# Nanobody substitutions against a Bacteroidota single-stranded DNA-binding protein

Target, single-stranded DNA-binding protein from Bacteroidota: MEIIGRVTKDAQVRKLKDGRELVAFSIAINDHYKTKSGEKREETTYINCSYWVNVKAAELIRKGGIVSLFGRIGLNAYKSMDGDFHAHLTFHVNAFKVIAQQKKGTAKEYQPVSAGADNDDLPF

Starting nanobody, numbered sequentially along the chain: EVQLVESGGGLVQAGGSLRLSCAASGSLSDANVVGWYRQAPGKQRVVVASIYIGGKTDYSNSVKGRFTISRDNAKNTVYLQMNSLKPEDTAVYYCWLEEWLREEYWGQGTQVTVSS

Here is the predicted structure of the unmutated complex.
Amino acid sequence: MEIIGRVTKDAQVRKLKDGRELVAFSIAINDHYKTKSGEKREETTYINCSYWVNVKAAELIRKGGIVSLFGRIGLNAYKSMDGDFHAHLTFHVNAFKVIAQQKKGTAKEYQPVSAGADNDDLPF
Amino acid sequence: EVQLVESGGGLVQAGGSLRLSCAASGSLSDANVVGWYRQAPGKQRVVVASIYIGGKTDYSNSVKGRFTISRDNAKNTVYLQMNSLKPEDTAVYYCWLEEWLREEYWGQGTQVTVSS
């Protein structure tokens, strides 16, 4: 499964209690459409992403960048004390490309880069 | 890793108010849920209030209408405003979060004592 979105904050290296390290980031996916009356509307979906292959990827995944992510979608779901459900989307990244980056002062443009895992044997 | 440090506990008379703070060493915006638990002497630790990712709040029936949970992501701090305090609110209050990777973190706790 492949998804494309805008990075909402610079990616961070996270260390879990068991010593595993990963690159954590979030993307926004915007959906634009028109109503029957021609009014433009926008819906935004946020997805929490994890990349376990190489922590150097955090240097490439920056706020405002557009990324293509290949991997598996997931859902964190919780039942509140009121009996209501609360859920949010997760994405386990096996491979990614940086499609576009925000340029800083000196004009420097990232080329699309790709990174991936050949195998994902984590028990998720 | 996230460290959680509670503050703002103390002794207060019934009907009074306290504001608890929980400072996090990491970003709260990535948390699945952030909340407060309390443990009265000789009792089990129970949930008091929660904020889910996306900002929705949830309260136990015993505190609903009296307590308000909030957060300030710029300060990485979550708050519990406790109004109309009762002696049965006397407990150690713990800040708790689960980040979106399902790692759980607890604070050391802060004592709240409500006198008659």

All structures and binding outcomes here were predicted by computer, not measured.

## 1. p.Trp100Phe

Trp100 in CDR3 packed against target strand residues Ala24, Asn48, Cys49 and Ser50, and its backbone hydrogen-bonded to Asn76. The variant was predicted to bind about as tightly as the parent sequence, which was retained. Phenylalanine kept these contacts, suggesting that a smaller aromatic ring sufficed.

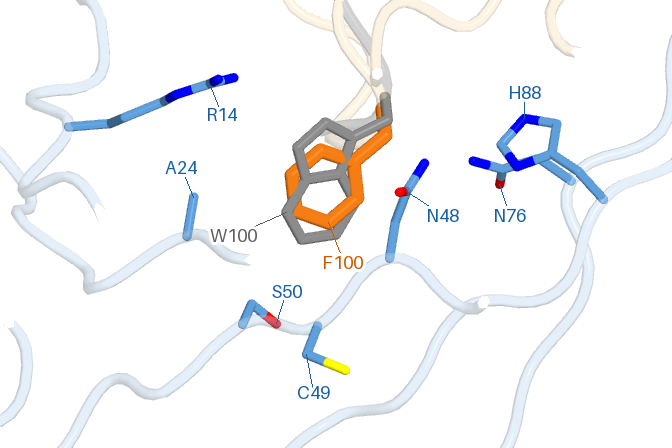
Close-up of p.Trp100Phe near target Asn48, Cys49 and Ser50, with the old side chain gray, the new one orange and target residues blue. These views use one predicted model apiece and draw its polar contacts as dashes; the text goes by what most predictions agree on, which may be fewer bonds.

## 2. p.Trp100Arg

Arginine replaced the same tryptophan, which lay across the target's strands. Predicted binding was far weaker, and tryptophan stayed. No reliable complex emerged; a flexible, charged chain probably could not cover this patch as a ring did.

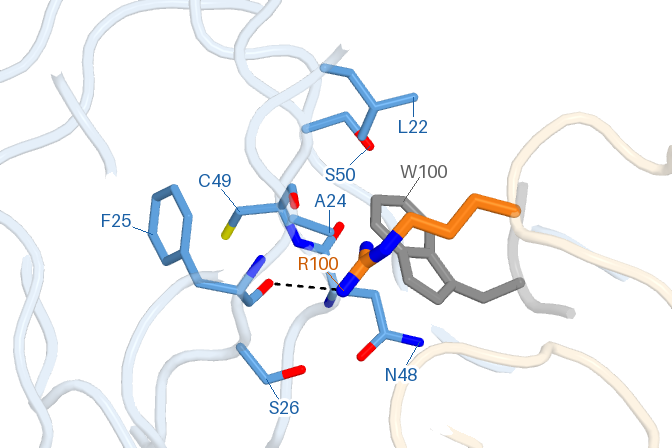
p.Trp100Arg near target Ala24, Asn48 and Ser50.

## 3. p.Tyr52Phe, p.Ile53Arg and p.Tyr59Met

In CDR2, Tyr52 packed against target Tyr78, Ser80 and His86, Ile53 rested on His88, and Tyr59 grazed Met81. This variant was predicted to bind more tightly and became the parent sequence.

Phe52 and Met59 preserved their predecessors' contacts. Arg53 still lay on target His88 and added a hydrogen bond to Asn48, while binder Asp30 lost its salt bridge to target Arg14. Arginine's reach may have helped, but no single substitution could be credited.

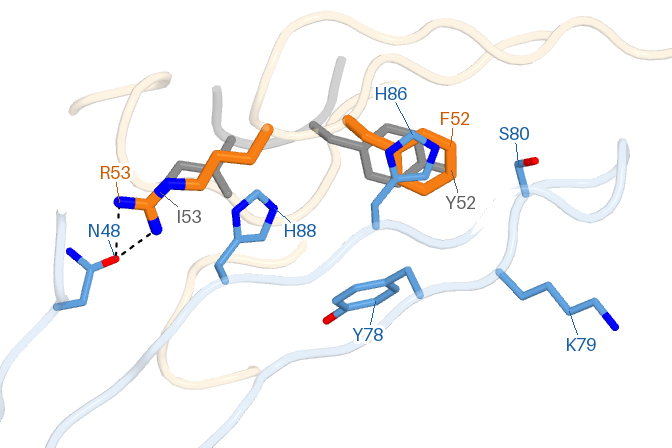
p.Tyr52Phe and p.Ile53Arg near target Asn48, Tyr78, His86 and His88.

## 4. p.Phe52Thr

The ring of Phe52 sat against target Tyr78, Ser80 and His86. With threonine, the nanobody was predicted to bind far more weakly, so phenylalanine remained. The complex could not be modelled confidently, perhaps because threonine was too short to span those residues.

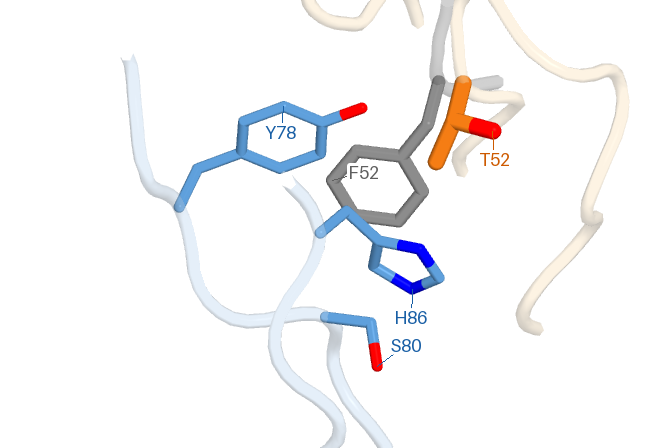
p.Phe52Thr near target Tyr78, Ser80 and His86.

## 5. p.Ser27Asn, p.Asn32Tyr and p.Arg102His

In CDR1, Ser27 brushed target Lys9, and Asn32 packed against and hydrogen-bonded to Asn76 and Tyr78. Arg102 in CDR3 also hydrogen-bonded to target Asn76. The variant was predicted to bind far more weakly and was dropped. Its placement was uncertain. Altering both of these partners of Asn76 may have disrupted a polar network.

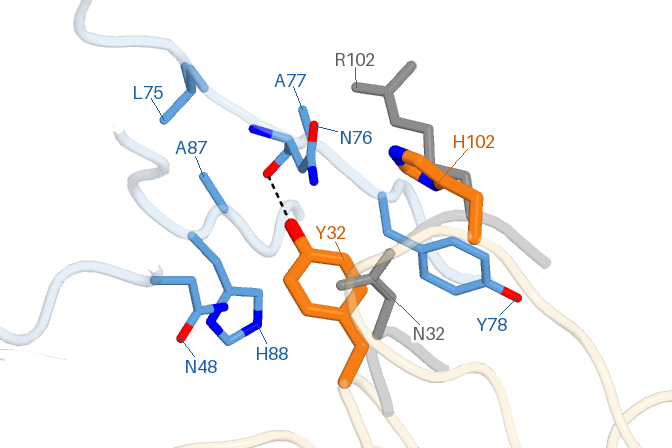
p.Asn32Tyr and p.Arg102His near target Asn76 and Tyr78.

## 6. p.Glu98Trp, p.Trp100Glu and p.Glu104Trp

Within CDR3, Glu98 packed against and hydrogen-bonded to target Tyr78, Trp100 covered Asn48, Cys49 and Ser50, and the Glu104 backbone bonded to Lys17. Far weaker binding was predicted, leaving the parent sequence unchanged. No dependable pose resulted. Putting a charge at position 100 was again a plausible cause, though either new tryptophan could have contributed.

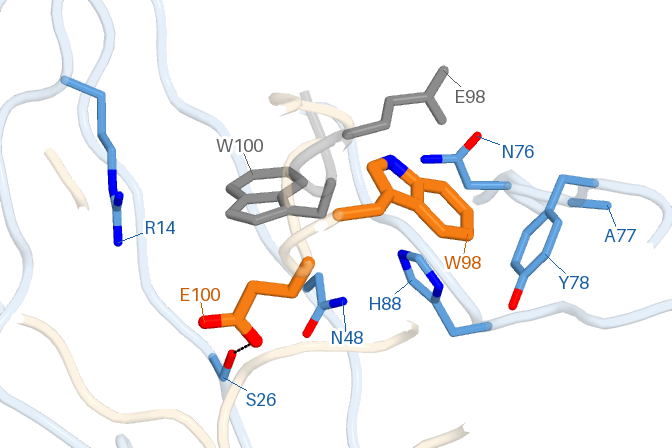
p.Trp100Glu and p.Glu98Trp near target Asn48, Asn76 and Tyr78.

## 7. p.Arg53Ser

Arg53 hydrogen-bonded to target Asn48 and lay against His88. The serine variant was predicted to bind more weakly, and arginine was kept. Serine lost the hydrogen bond and scarcely reached His88, suggesting that length mattered here.

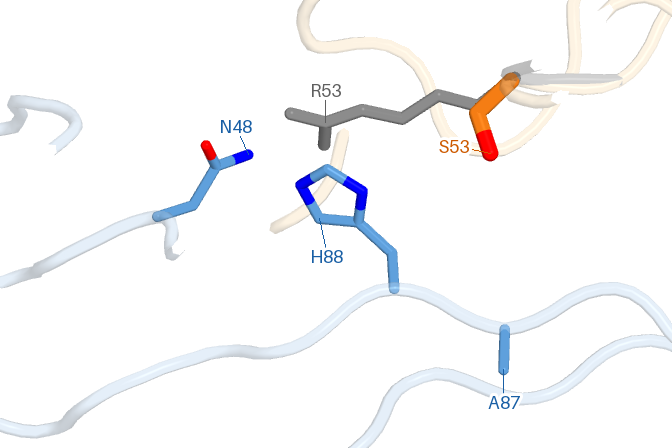
p.Arg53Ser near target Asn48 and His88.

## 8. p.Phe52Arg, p.Gly54Pro and p.Tyr105Gln

Phe52 contacted target Tyr78, Ser80 and His86, neighboring Gly54 skimmed His88, and Tyr105 in CDR3 packed against Lys17. This combination was predicted to bind far more weakly and was discarded. It gave no trustworthy pose. Losing the aromatic rings or stiffening CDR2 with proline could each have been responsible.

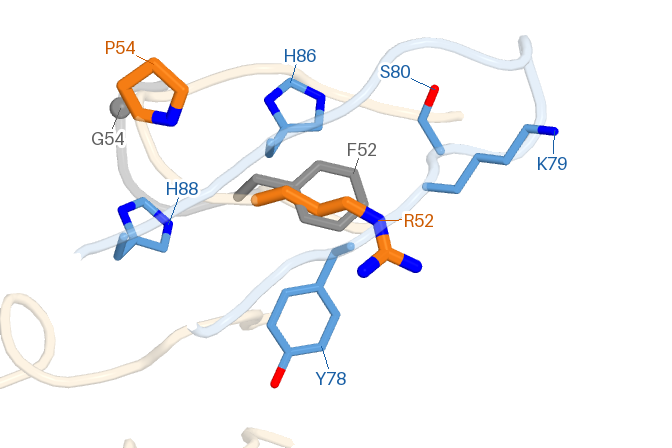
p.Phe52Arg and p.Gly54Pro, overlaid on the parent's pose, near target Tyr78, His86 and His88.

## 9. p.Asn32Asp

Asn32 packed against and hydrogen-bonded to target Asn76 and Tyr78. Aspartate brought tighter predicted binding and entered the parent sequence.

Asp32 kept both hydrogen bonds and now packed against target Tyr78 and His88. Binder Val33 also met Tyr78, although Arg53 lost its bond to target Asn48. A carboxylate, similar in size to the amide but a stronger hydrogen-bond acceptor, may have suited this polar site better.

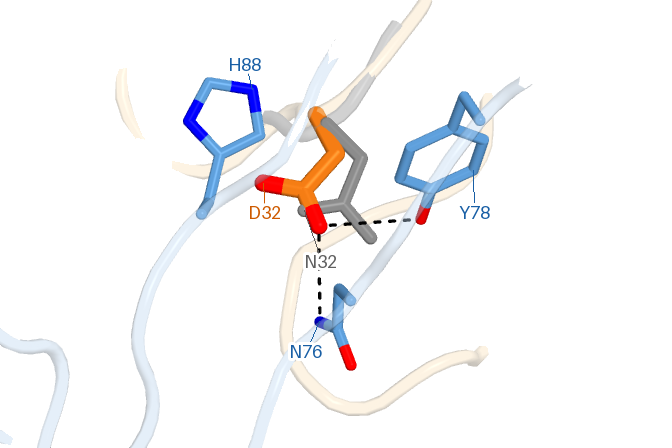
p.Asn32Asp near target Asn76, Tyr78 and His88.

## 10. p.Arg102Lys

Arg102 hydrogen-bonded to target Asn76 and the backbone of Leu75. Predicted binding was essentially unchanged, and arginine stayed. Lysine merely packed against Asn76, implying that those hydrogen bonds added little.

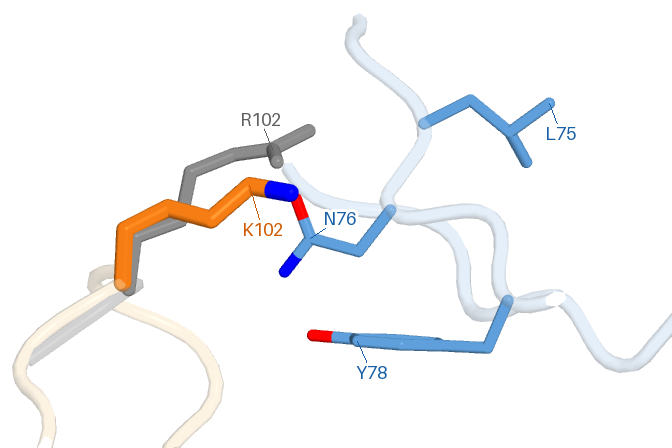
p.Arg102Lys near target Leu75 and Asn76.

## 11. p.Asp58Met

Asp58 in CDR2 packed against target Ser80 and Met81 and hydrogen-bonded to the Met81 backbone, despite lying near the like-charged Asp82. The variant was predicted to bind far more weakly and was not kept.

Met58 left the target's Met81 and lay against Ser80, Asp84, Phe85 and His86. Binder Asp32, Val47 and Phe52 also lost contacts. The bond to the loop's backbone apparently mattered more than relieving charge repulsion.

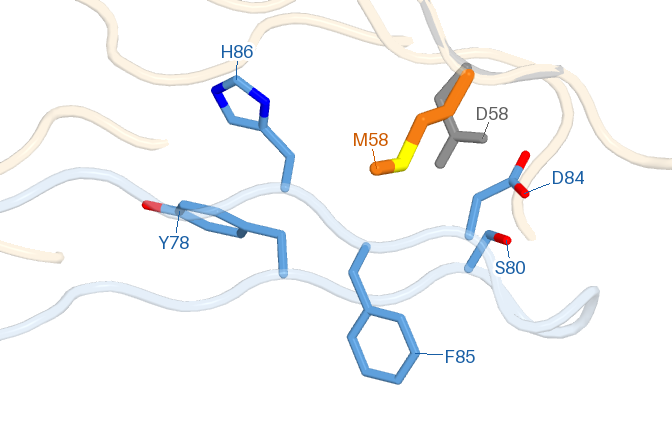
p.Asp58Met near target Ser80, Asp84, Phe85 and His86, with the parent overlaid on the variant's pose.

## 12. p.Glu103Gly

Glu103 in CDR3 packed against target Leu16 and Lys17 and hydrogen-bonded to the Lys17 backbone. The glycine variant was predicted to bind far more weakly, so glutamate remained. No convincing complex formed, possibly because glycine both removed the packing and loosened CDR3.

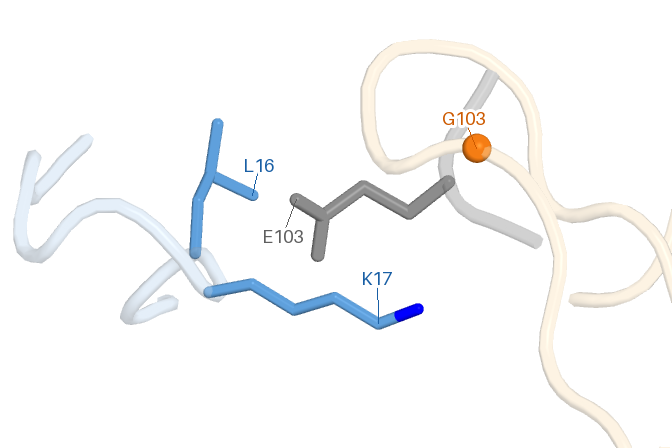
p.Glu103Gly, overlaid on the parent's pose, near target Leu16 and Lys17.

## 13. p.Asp32Tyr

Asp32 sat among target Asn76, Tyr78 and His88. Tyrosine made predicted binding far weaker and was rejected. As in variant 5, which also carried Tyr32, the pose was unreliable. The ring was probably too bulky for a site that accommodated asparagine and aspartate.

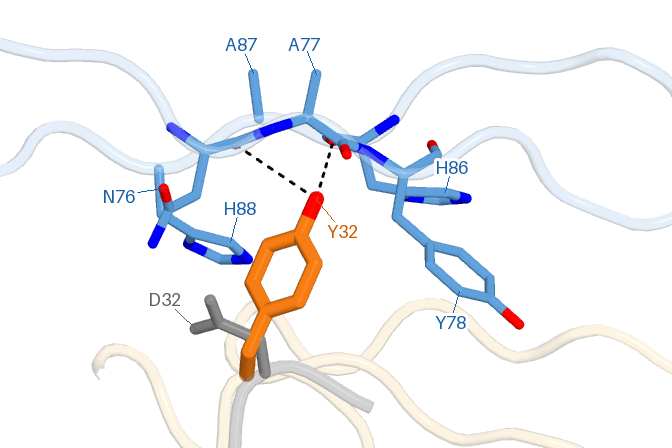
p.Asp32Tyr near target Asn76, Tyr78 and His88.

## 14. p.Asp58Met, p.Met59Phe and p.Glu99Asp

Asp58 held target Ser80 and Met81, Met59 lightly touched Met81, and Glu99 in CDR3 formed a salt bridge with Arg14. The variant was predicted to bind more weakly, and the parent sequence stood.

Asp99 kept the salt bridge, but Met58 touched only target Ser80, Phe59 had no stable contact, and binder Ser60 left Met81. Losing Met81 again seemed costly. A new salt bridge from binder Lys56 to target Asp84 may have made the decline milder than with p.Asp58Met alone.

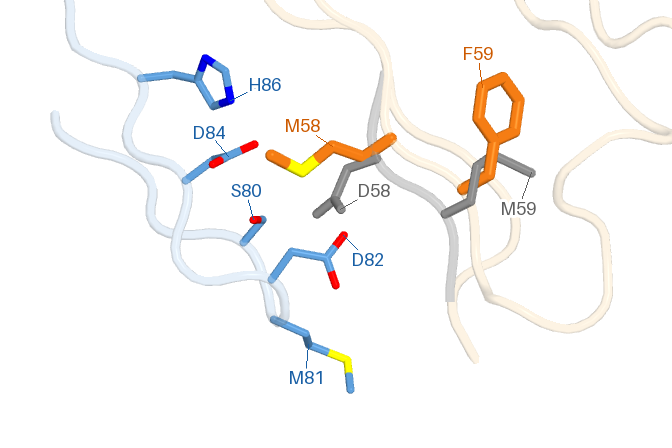
p.Asp58Met and p.Met59Phe near target Ser80, Met81 and Asp82.

## 15. p.Asp32Asn, p.Phe52Tyr and p.Arg53Ser

Asp32 hydrogen-bonded to target Asn76 and Tyr78, Phe52 packed against Tyr78, Ser80 and His86, and Arg53 rested on His88. Together, the substitutions were predicted to bind far more weakly and were set aside.

Many contacts survived, and Ser53 hydrogen-bonded to target His88, but packing against His88 disappeared and binder Val33 left Tyr78. Asn32 and Ser53 had each been less favorable individually, so their costs may have accumulated.

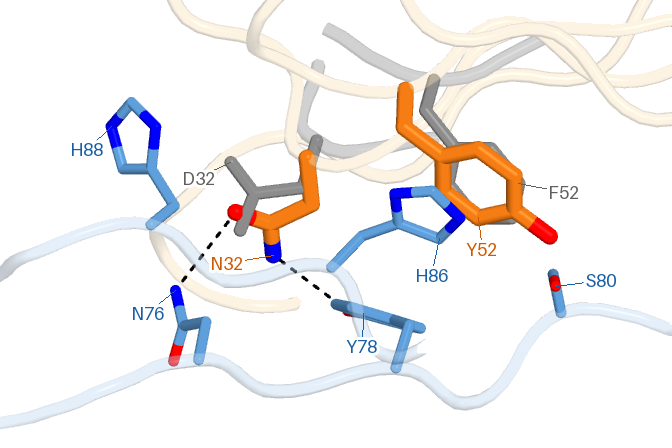
p.Asp32Asn and p.Phe52Tyr near target Asn76, Tyr78 and His86.

## 16. p.Phe52Tyr, p.Arg53Lys and p.Asp58Asn

Along CDR2, Phe52 met target Tyr78, Ser80 and His86, Arg53 met His88, and Asp58 held Ser80 and Met81. Weaker binding was predicted, and none of the substitutions was carried forward.

Lys53 still packed against target His88, but Tyr52 lost Ser80 and Asn58 lost Met81, including the backbone bond. Binder Glu98 also lost its hydrogen bond to target Tyr78. The result was consistent with a preference for aspartate at 58, without isolating it.

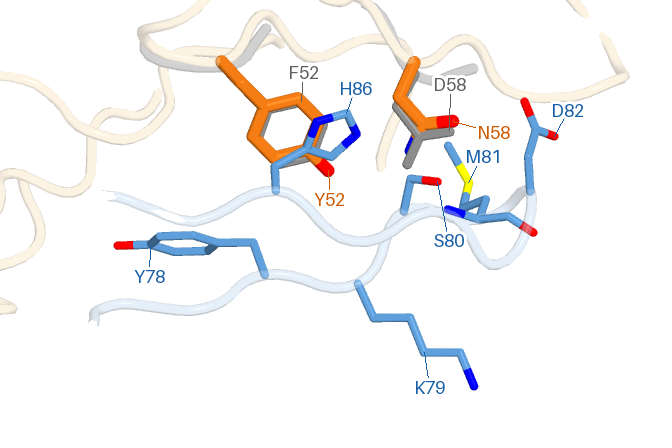
p.Phe52Tyr and p.Asp58Asn near target Tyr78, Ser80 and Met81.

## 17. p.Val33Asn

Val33 in CDR1 packed against target Tyr78. The variant was predicted to bind about equally well, and valine was retained. Asn33 made no lasting contact and binder Glu98 lost its hydrogen bond to Tyr78, while binder Lys56 gained a salt bridge to target Asp84. These changes may have balanced out.

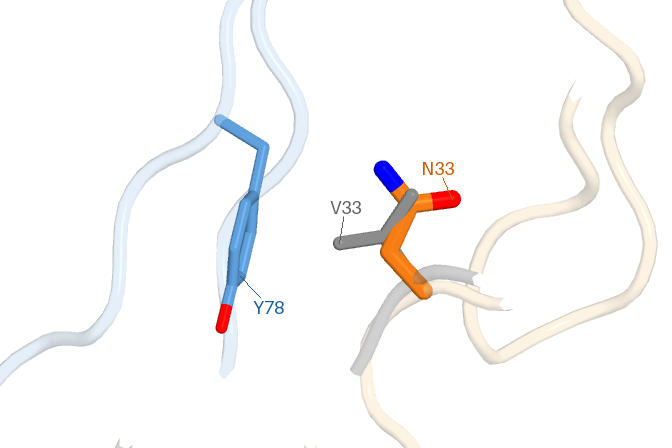
p.Val33Asn beside target Tyr78.

## 18. p.Glu98Met

Glu98 both packed against and hydrogen-bonded to target Tyr78. With methionine, the nanobody was predicted to bind more tightly, and this became the parent sequence.

Met98 kept the packing without the hydrogen bond, and binder Arg53 gained a hydrogen bond to target His88. A flexible, nonpolar chain may have covered the tyrosine without the cost of stripping water from a carboxylate.

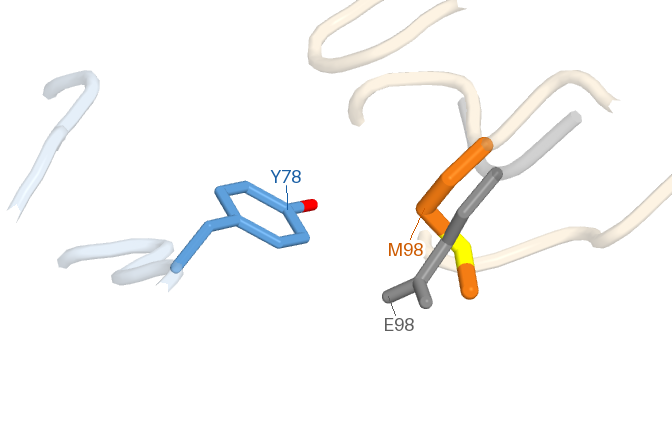
p.Glu98Met beside target Tyr78.

## The final design and the target's preferences

Variant 18 was the best overall, carrying p.Asn32Asp, p.Tyr52Phe, p.Ile53Arg, p.Tyr59Met and p.Glu98Met. It had a confidently modelled interface and was predicted to bind far more tightly than the starting nanobody.

Final sequence: EVQLVESGGGLVQAGGSLRLSCAASGSLSDADVVGWYRQAPGKQRVVVASIFRGGKTDMSNSVKGRFTISRDNAKNTVYLQMNSLKPEDTAVYYCWLMEWLREEYWGQGTQVTVSS

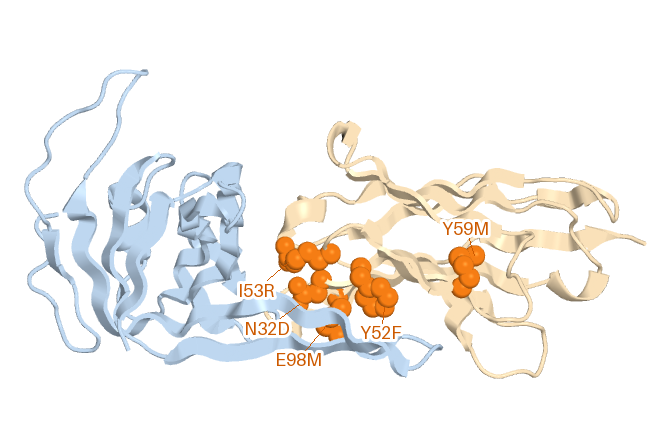
The whole final complex, with the target pale blue, the binder pale orange and side chains that differ from the start as orange spheres.

The predictions favored surrounding target Tyr78 with a compact hydrogen-bond acceptor at binder position 32, preferably aspartate, an aromatic ring at 52 and methionine at 98. They also favored a long side chain such as arginine at 53 against target His88, and tryptophan or phenylalanine at 100 over target Asn48, Cys49 and Ser50. Binder Asp58 against the target's Met81 backbone and binder Glu103 against its Leu16 and Lys17 appeared worth preserving, whereas asparagine at 33 and lysine at 102 were tolerated.

The predictions argued against a bulky ring at 32, threonine at 52, serine at 53, methionine at 58, a charged side chain at 100 and glycine at 103.